A minibinder against the Sushi domain of complement C1r

The target is a Sushi domain from the complement C1r subcomponent of Pongo abelii, a protease of the classical complement pathway. The site is made mostly of loops, where prolines and aromatic rings lie among basic side chains and accessible backbone groups.

Target sequence: KDCGQPRNLPNGAFRYTTTMGVNTYKARIQYYCHKPYYKMQTRAGSRESEQGVYTCTAQGIWKNEQKGEKIPRCLP

The starting design is a helical minibinder of 93 residues: SGGGLVSEKSLKYWDDEDIEMLEEMLAEQDEMIRLYKRKIKAVDKNLSGKARAARRAELMENLAQSKKNKRNTKEMLREARAAVAIRKARAAG

Structure prediction before any mutation:
């Protein structure tokens, strides 16, 4: 029920969309890439606003509904 | 048995492809750092007054961010290498 500090995103960062610094169940973050040089690698049919959202699950892991546990990639 | 603090989550998370990607990102980040240092040097040589101060501040911020990106990537690479090494040692033993 505590997912711990979200993994850092190389060439990017995250921000909390729920209470800042709170890493417990249902906490939510948004990953983003440092513009203008980097863009998030996305799957067809998906957007950065969807693939960058990670929620703390009951299993104690940060998870995106589409990508799972792996953090996004920021490409040049 | 013993090794550093490599969690089971980390052991399942990282693979050799991740290591290769992180190494490529480090090389790219080093290139960006060199680029910003060159741009700052050019600003210091070619501009003065308020124009120099404004442009220099912008470039210094970009340089600082690139160094932070590199630091983060190095930390992840260290973790990934440790996890993969442990997994390979277990498979060999």
């Amino acid at each position: 029920k505590d997912c711990g500090q979200p993994r850092n995103l190389p060439n990017g960062a995250f921000r909390y969309t729920t209470t800042m610094g709170v890493n417990t169940y249902k906490a939510r973050i948004q990953y983003y890439c440092h513009k203008p040089y980097y863009k998030m690698q996305t799957r067809a049919g998906s957007r950065e606003s969807e693939q960058g959202v990670y929620t703390c699950t009951a299993q104690g892991i940060w998870k995106n509904e589409q990508k799972g546990e792996k953090i996004p990639r920021c490409l040049p | 048995s013993g090794g550093g603090l490599v969690s089971e989550k980390s052991l399942k998370y990282w693979d050799d492809e991740d290591i290769e990607m992180l190494e490529e990102m480090l090389a790219e980040q080093d290139e960006m750092i060199r680029l910003y240092k060159r741009k700052i040097k050019a600003v210091d040589k070619n501009l003065s007054g308020k124009a120099r101060a404004a442009r220099r501040a912008e470039l210094m911020e970009n340089l600082a961010q690139s160094k932070k990106n590199k630091r983060n990537t190095k930390e992840m690479l260290r973790e990934a290498r440790a996890a993969v090494a442990i997994r390979k040692a277990r498979a060999a033993g």

All structures and effects described here come from computation, with nothing measured at the bench.

In the starting model, binder helix 1 lays Y13 against target R7, E69 and K70, while binder K9 hydrogen-bonds to the backbone of target G60. Along helix 2, D18 pairs with target K70, M21 meets target R73, M25 covers target P10 and N11, and E28 reaches target P76. Helix 3 runs past target H34, N11, P10, N8 and R7. Each mutant is made from, and compared with, the best design so far, which I call the reference. Edits are always in the binder.

The first mutant, E75→M in helix 3, is predicted to impair binding. The glutamate has no consistent partner on the target, yet with methionine the binder can no longer be placed reliably. No lost contact accounts for this.

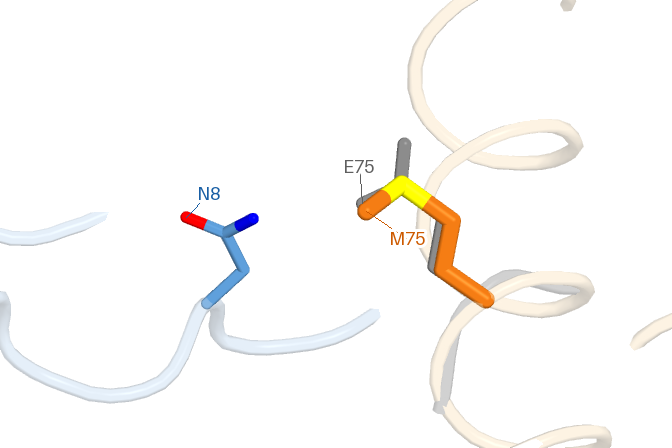
E75→M laid onto the reference pose, with the old side chain in gray, the new one in orange and target N8 in blue. These views use one predicted model apiece and draw its polar contacts as dashes; some don't hold up in repeat predictions, and the text doesn't count them.

With Y13→W in helix 1, predicted binding is reduced. Besides lying against target R7, E69 and K70, the tyrosine hydrogen-bonds through its main chain to target K70 and through its side chain to the backbone of target I71. The tryptophan mutant has no dependable binding mode. Its larger ring probably cannot reproduce the same combination of fit and hydrogen bonding.

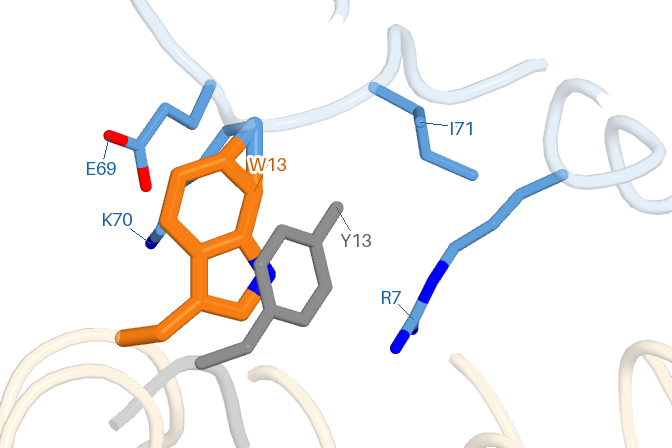
Y13→W with target R7, E69, K70 and I71.

L22→H, in helix 2, is inferior by the score. The leucine only grazes target P10, and with histidine the arrangement of the complex becomes uncertain. A more polar ring may be a poor neighbour for the hydrocarbon face of a proline, although so light a contact is thin evidence.

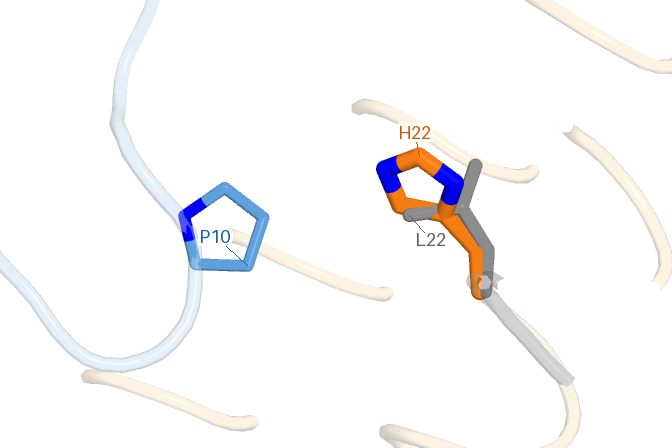
L22→H on the reference pose, beside target P10.

The edit Y13→E is predicted to weaken binding. A glutamate could in principle pair with target R7 or K70, but no well-defined complex emerges. The charge apparently does not make up for the tyrosine's broad ring and its hydrogen bond to the backbone of target I71.

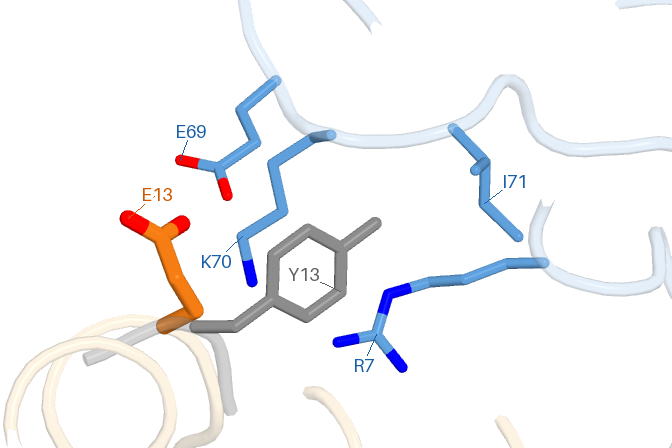
Y13→E on the reference pose, among target R7, E69, K70 and I71.

Trimming a side chain in helix 3 with I86→A reduces predicted binding. The isoleucine lies away from the target, so the contacts do not explain why the alanine mutant docks unreliably. That such a remote edit matters suggests the starting pose is easily unsettled.

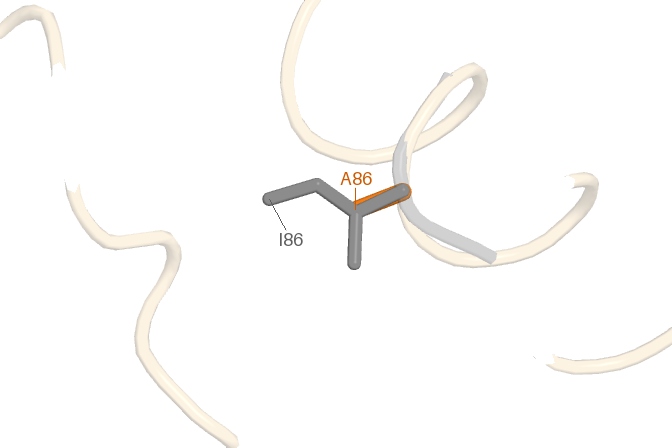
I86→A on the reference pose, with no target residue near enough to draw.

Q65→I, also in helix 3, is predicted to impair binding. The glutamine rests against target H34, whereas the isoleucine mutant cannot be positioned with confidence. A branched, nonpolar side chain may lack the reach and flexibility with which glutamine meets the histidine ring.

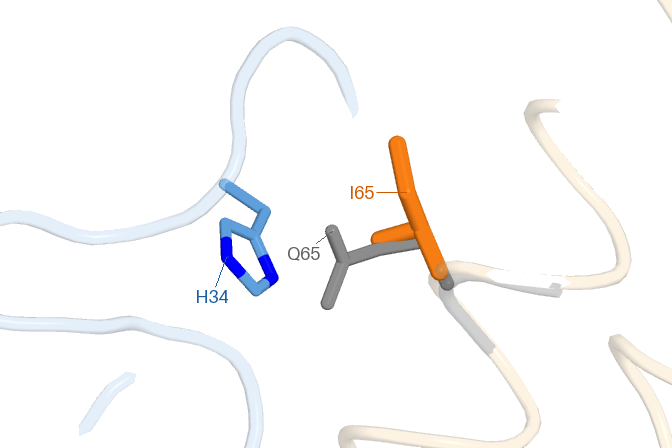
Q65→I on the reference pose, next to target H34.

The E75→N mutant is inferior to the reference by the score. There is no persistent glutamate contact to lose, but the docking becomes uncertain, as it does with methionine. Both replacements remove a negative charge, which might matter at a distance from this basic site or within the binder itself.

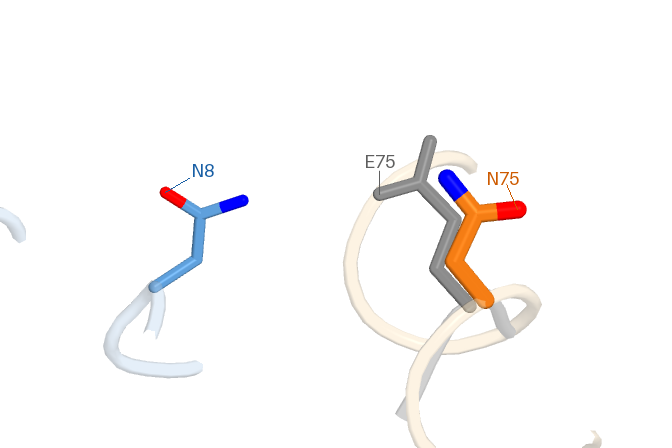
E75→N on the reference pose, near target N8.

Predicted binding is reduced by Y13→M. Methionine is hydrophobic and flexible, but it has neither a flat ring to set against target R7, E69 and K70 nor a hydroxyl for the backbone of target I71. Either loss could explain why the model finds no settled orientation.

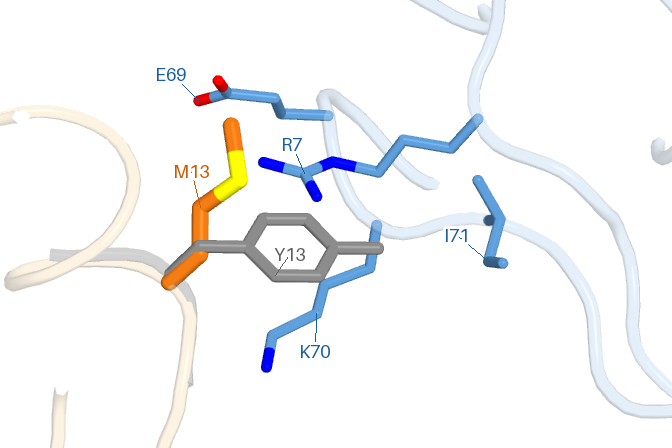
Y13→M overlaid on the reference, with target R7, E69, K70 and I71.

Y13→F is predicted to weaken binding. Phenylalanine keeps the ring and removes only the hydroxyl, yet the complex is still poorly defined. This points to the hydrogen bond with the backbone of target I71, and a need for a precisely placed hydroxyl would also fit the tryptophan, glutamate and methionine results.

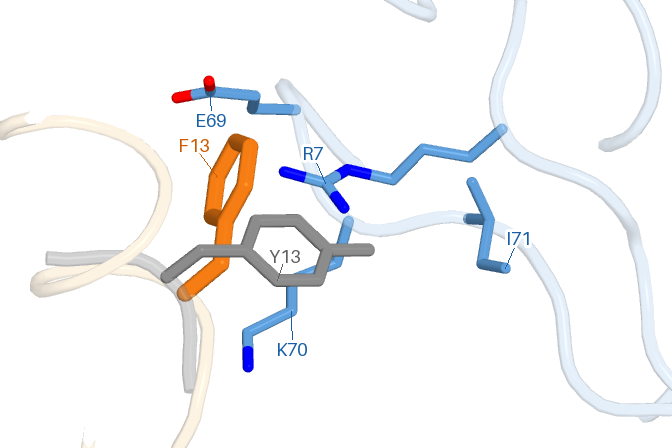
Y13→F on the reference pose, alongside target R7, E69, K70 and I71.

With M76→R in helix 3, the design is inferior by the score. Methionine makes a nonpolar contact with target P10, and the arginine mutant has no trustworthy placement. A positive charge is plausibly unwelcome against a proline ring, particularly on a loop that already carries target R7.

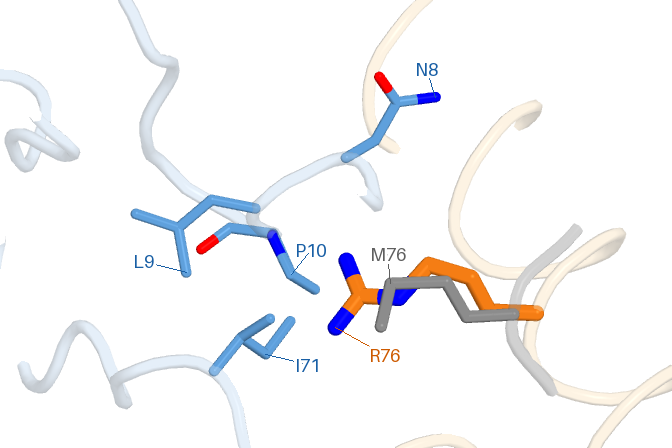
M76→R on the reference pose, with target N8, L9, P10 and I71.

S10→R, in helix 1, is predicted to impair binding. The small serine just brushes target R7, while arginine leaves the binder's position unresolved. Crowding or repulsion between the arginines could be responsible. The starting design remains the reference.

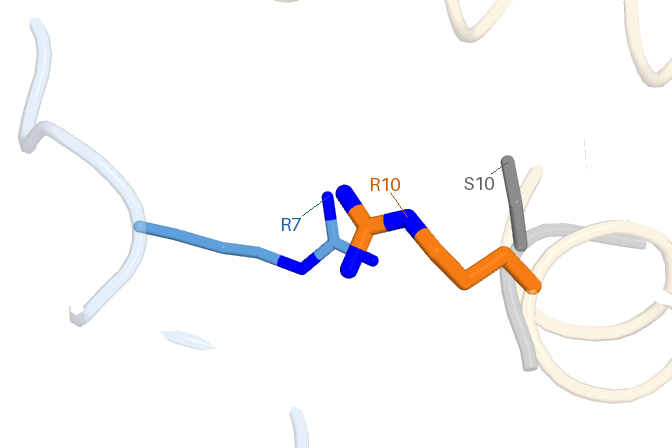
S10→R on the reference pose, beside target R7.

M21→Y, in helix 2, is predicted to strengthen binding greatly. Where methionine touches only target R73, tyrosine lies against target P10, R73 and L75 and hydrogen-bonds to the backbone of target C74. Nearby, binder D18 gains a salt bridge to target R73, binder M25 reaches target P76, and binder E28 hydrogen-bonds to target Y38. I infer that the ring fills the space between the target's loops while the hydroxyl fixes its position, seating the helix more closely. This mutant becomes the reference.

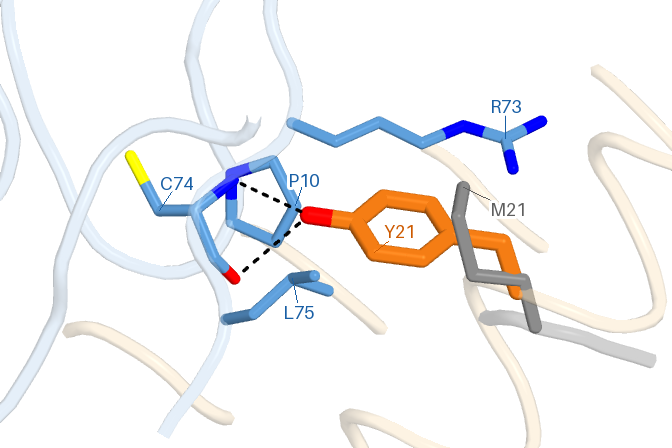
M21→Y with target P10, R73, C74 and L75.

On that background, M32→I in helix 2 reduces predicted binding. Methionine only skims target Y38, whereas isoleucine presses against target Y37, as binder Y36 now does too. However, binder N69 loses its hydrogen bond to target N11. The extra packing at the edge of the site may come at the cost of a more valuable polar contact, and M32 stays.

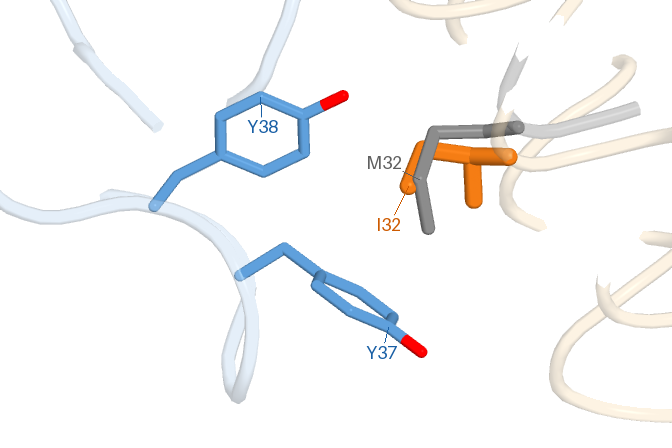
M32→I with target Y37 and Y38.

T73→I, in helix 3, is far inferior by the score. Threonine makes only glancing contact with target P10, but with isoleucine there is no longer a credible docking. Both residues are β-branched, so the added bulk or the missing hydroxyl is the likelier cause. A light contact need not mean there is room to spare.

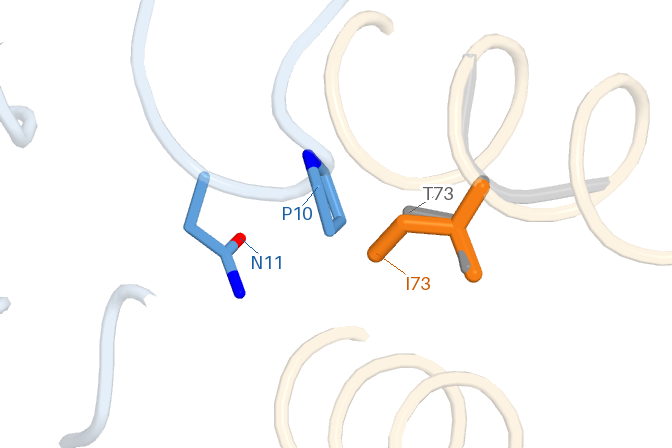
T73→I on the reference pose, near target P10 and N11.

With Y36→W in helix 2, predicted binding is improved. The binder's tyrosine scarcely reaches target Y37, while tryptophan makes a proper contact with it. The broader indole presumably spans the gap to this aromatic ring. W36 is carried forward with Y21.

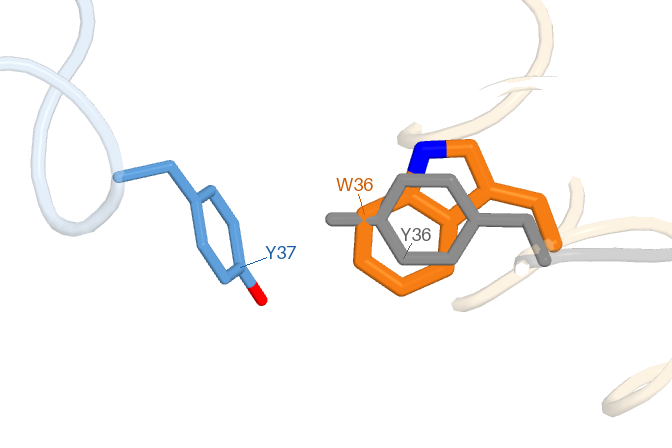
Y36→W beside target Y37.

E28→P, within helix 2, is predicted to improve binding. Glutamate touches target Y38 and P76 and hydrogen-bonds to the former, while proline keeps only the P76 contact. Elsewhere, binder Y21 renews its contact with target L75, binder L22 settles onto target P10, and binder N69 gains a hydrogen bond to the backbone of target N11 while losing that to target H34. Binder W14 and M25 come away from target R7 and P10, respectively. Proline usually disturbs a helix, and here a small bend may suit the target's surface, though the contacts do not single out a cause. The edit joins the reference.

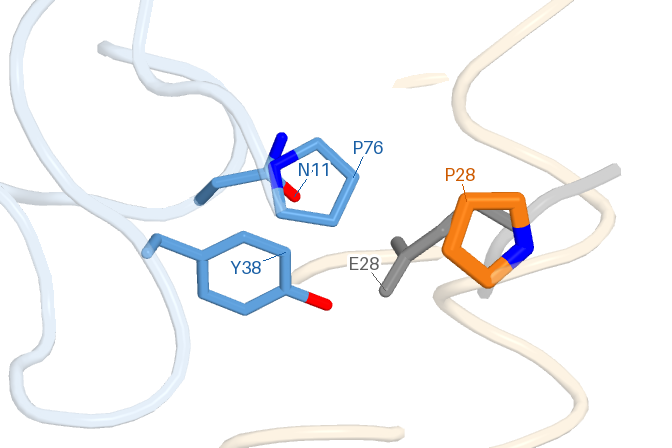
E28→P with target N11, Y38 and P76.

D18→L, in helix 2, is predicted to weaken binding severely. The aspartate forms salt bridges with target K70 and R73, and the leucine mutant yields no reliable complex. Leucine has a roughly similar branched shape but cannot pair with either basic group, so the lost charge is the natural explanation. D18 is retained.

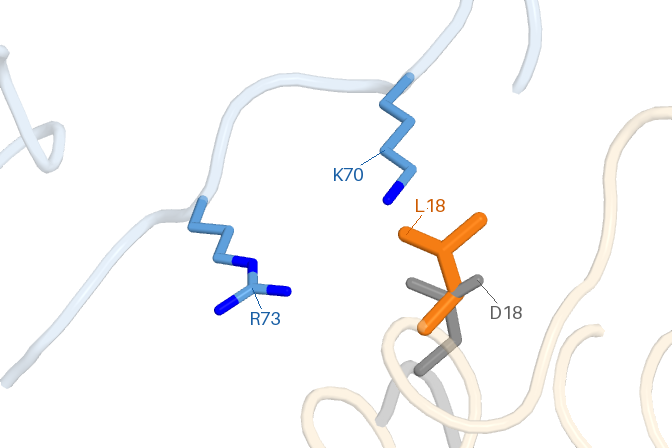
D18→L on the reference pose, with target K70 and R73.

The best design overall carries M21→Y, E28→P and Y36→W. It is far superior to the start by the score, and its interface is modelled with confidence.

Final sequence: SGGGLVSEKSLKYWDDEDIEYLEEMLAPQDEMIRLWKRKIKAVDKNLSGKARAARRAELMENLAQSKKNKRNTKEMLREARAAVAIRKARAAG

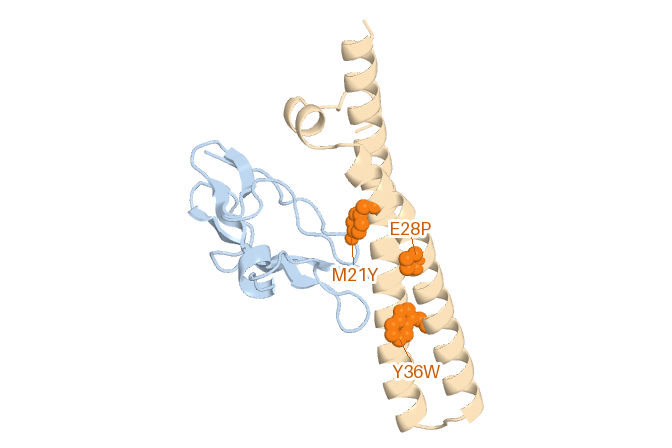
The whole final complex, with the target in pale blue, the binder in pale orange and the side chains that differ from the start as orange spheres.

Against this target, the predictions favor tyrosines that combine ring packing with a hydrogen bond to the target's backbone: binder Y13 at target I71, and binder Y21 at target C74. They also favor acidic side chains opposite the basic ones, most clearly binder D18 at target K70 and R73. In the final model, binder D15 also pairs with target K70, and binder E79 with target R7.

The target's prolines are best matched by nonpolar groups, with binder L22 and M76 at target P10, and binder M25 and P28 at target P76. A large aromatic at binder position 36 suits target Y37, alongside methionine at 32. Amides cover the polar patch, with binder Q29 and N69 at target N11 and binder Q65 at target H34, although of these only Q65 is tested by an edit.

The predictions argue against replacing binder Y13, even with another aromatic, and against leucine at 18, histidine at 22, arginine at 10 or 76, and isoleucine at 32, 65 or 73. They also favor keeping binder E75 and I86, though those results come from a starting pose that appears fragile and say little about the target's chemistry.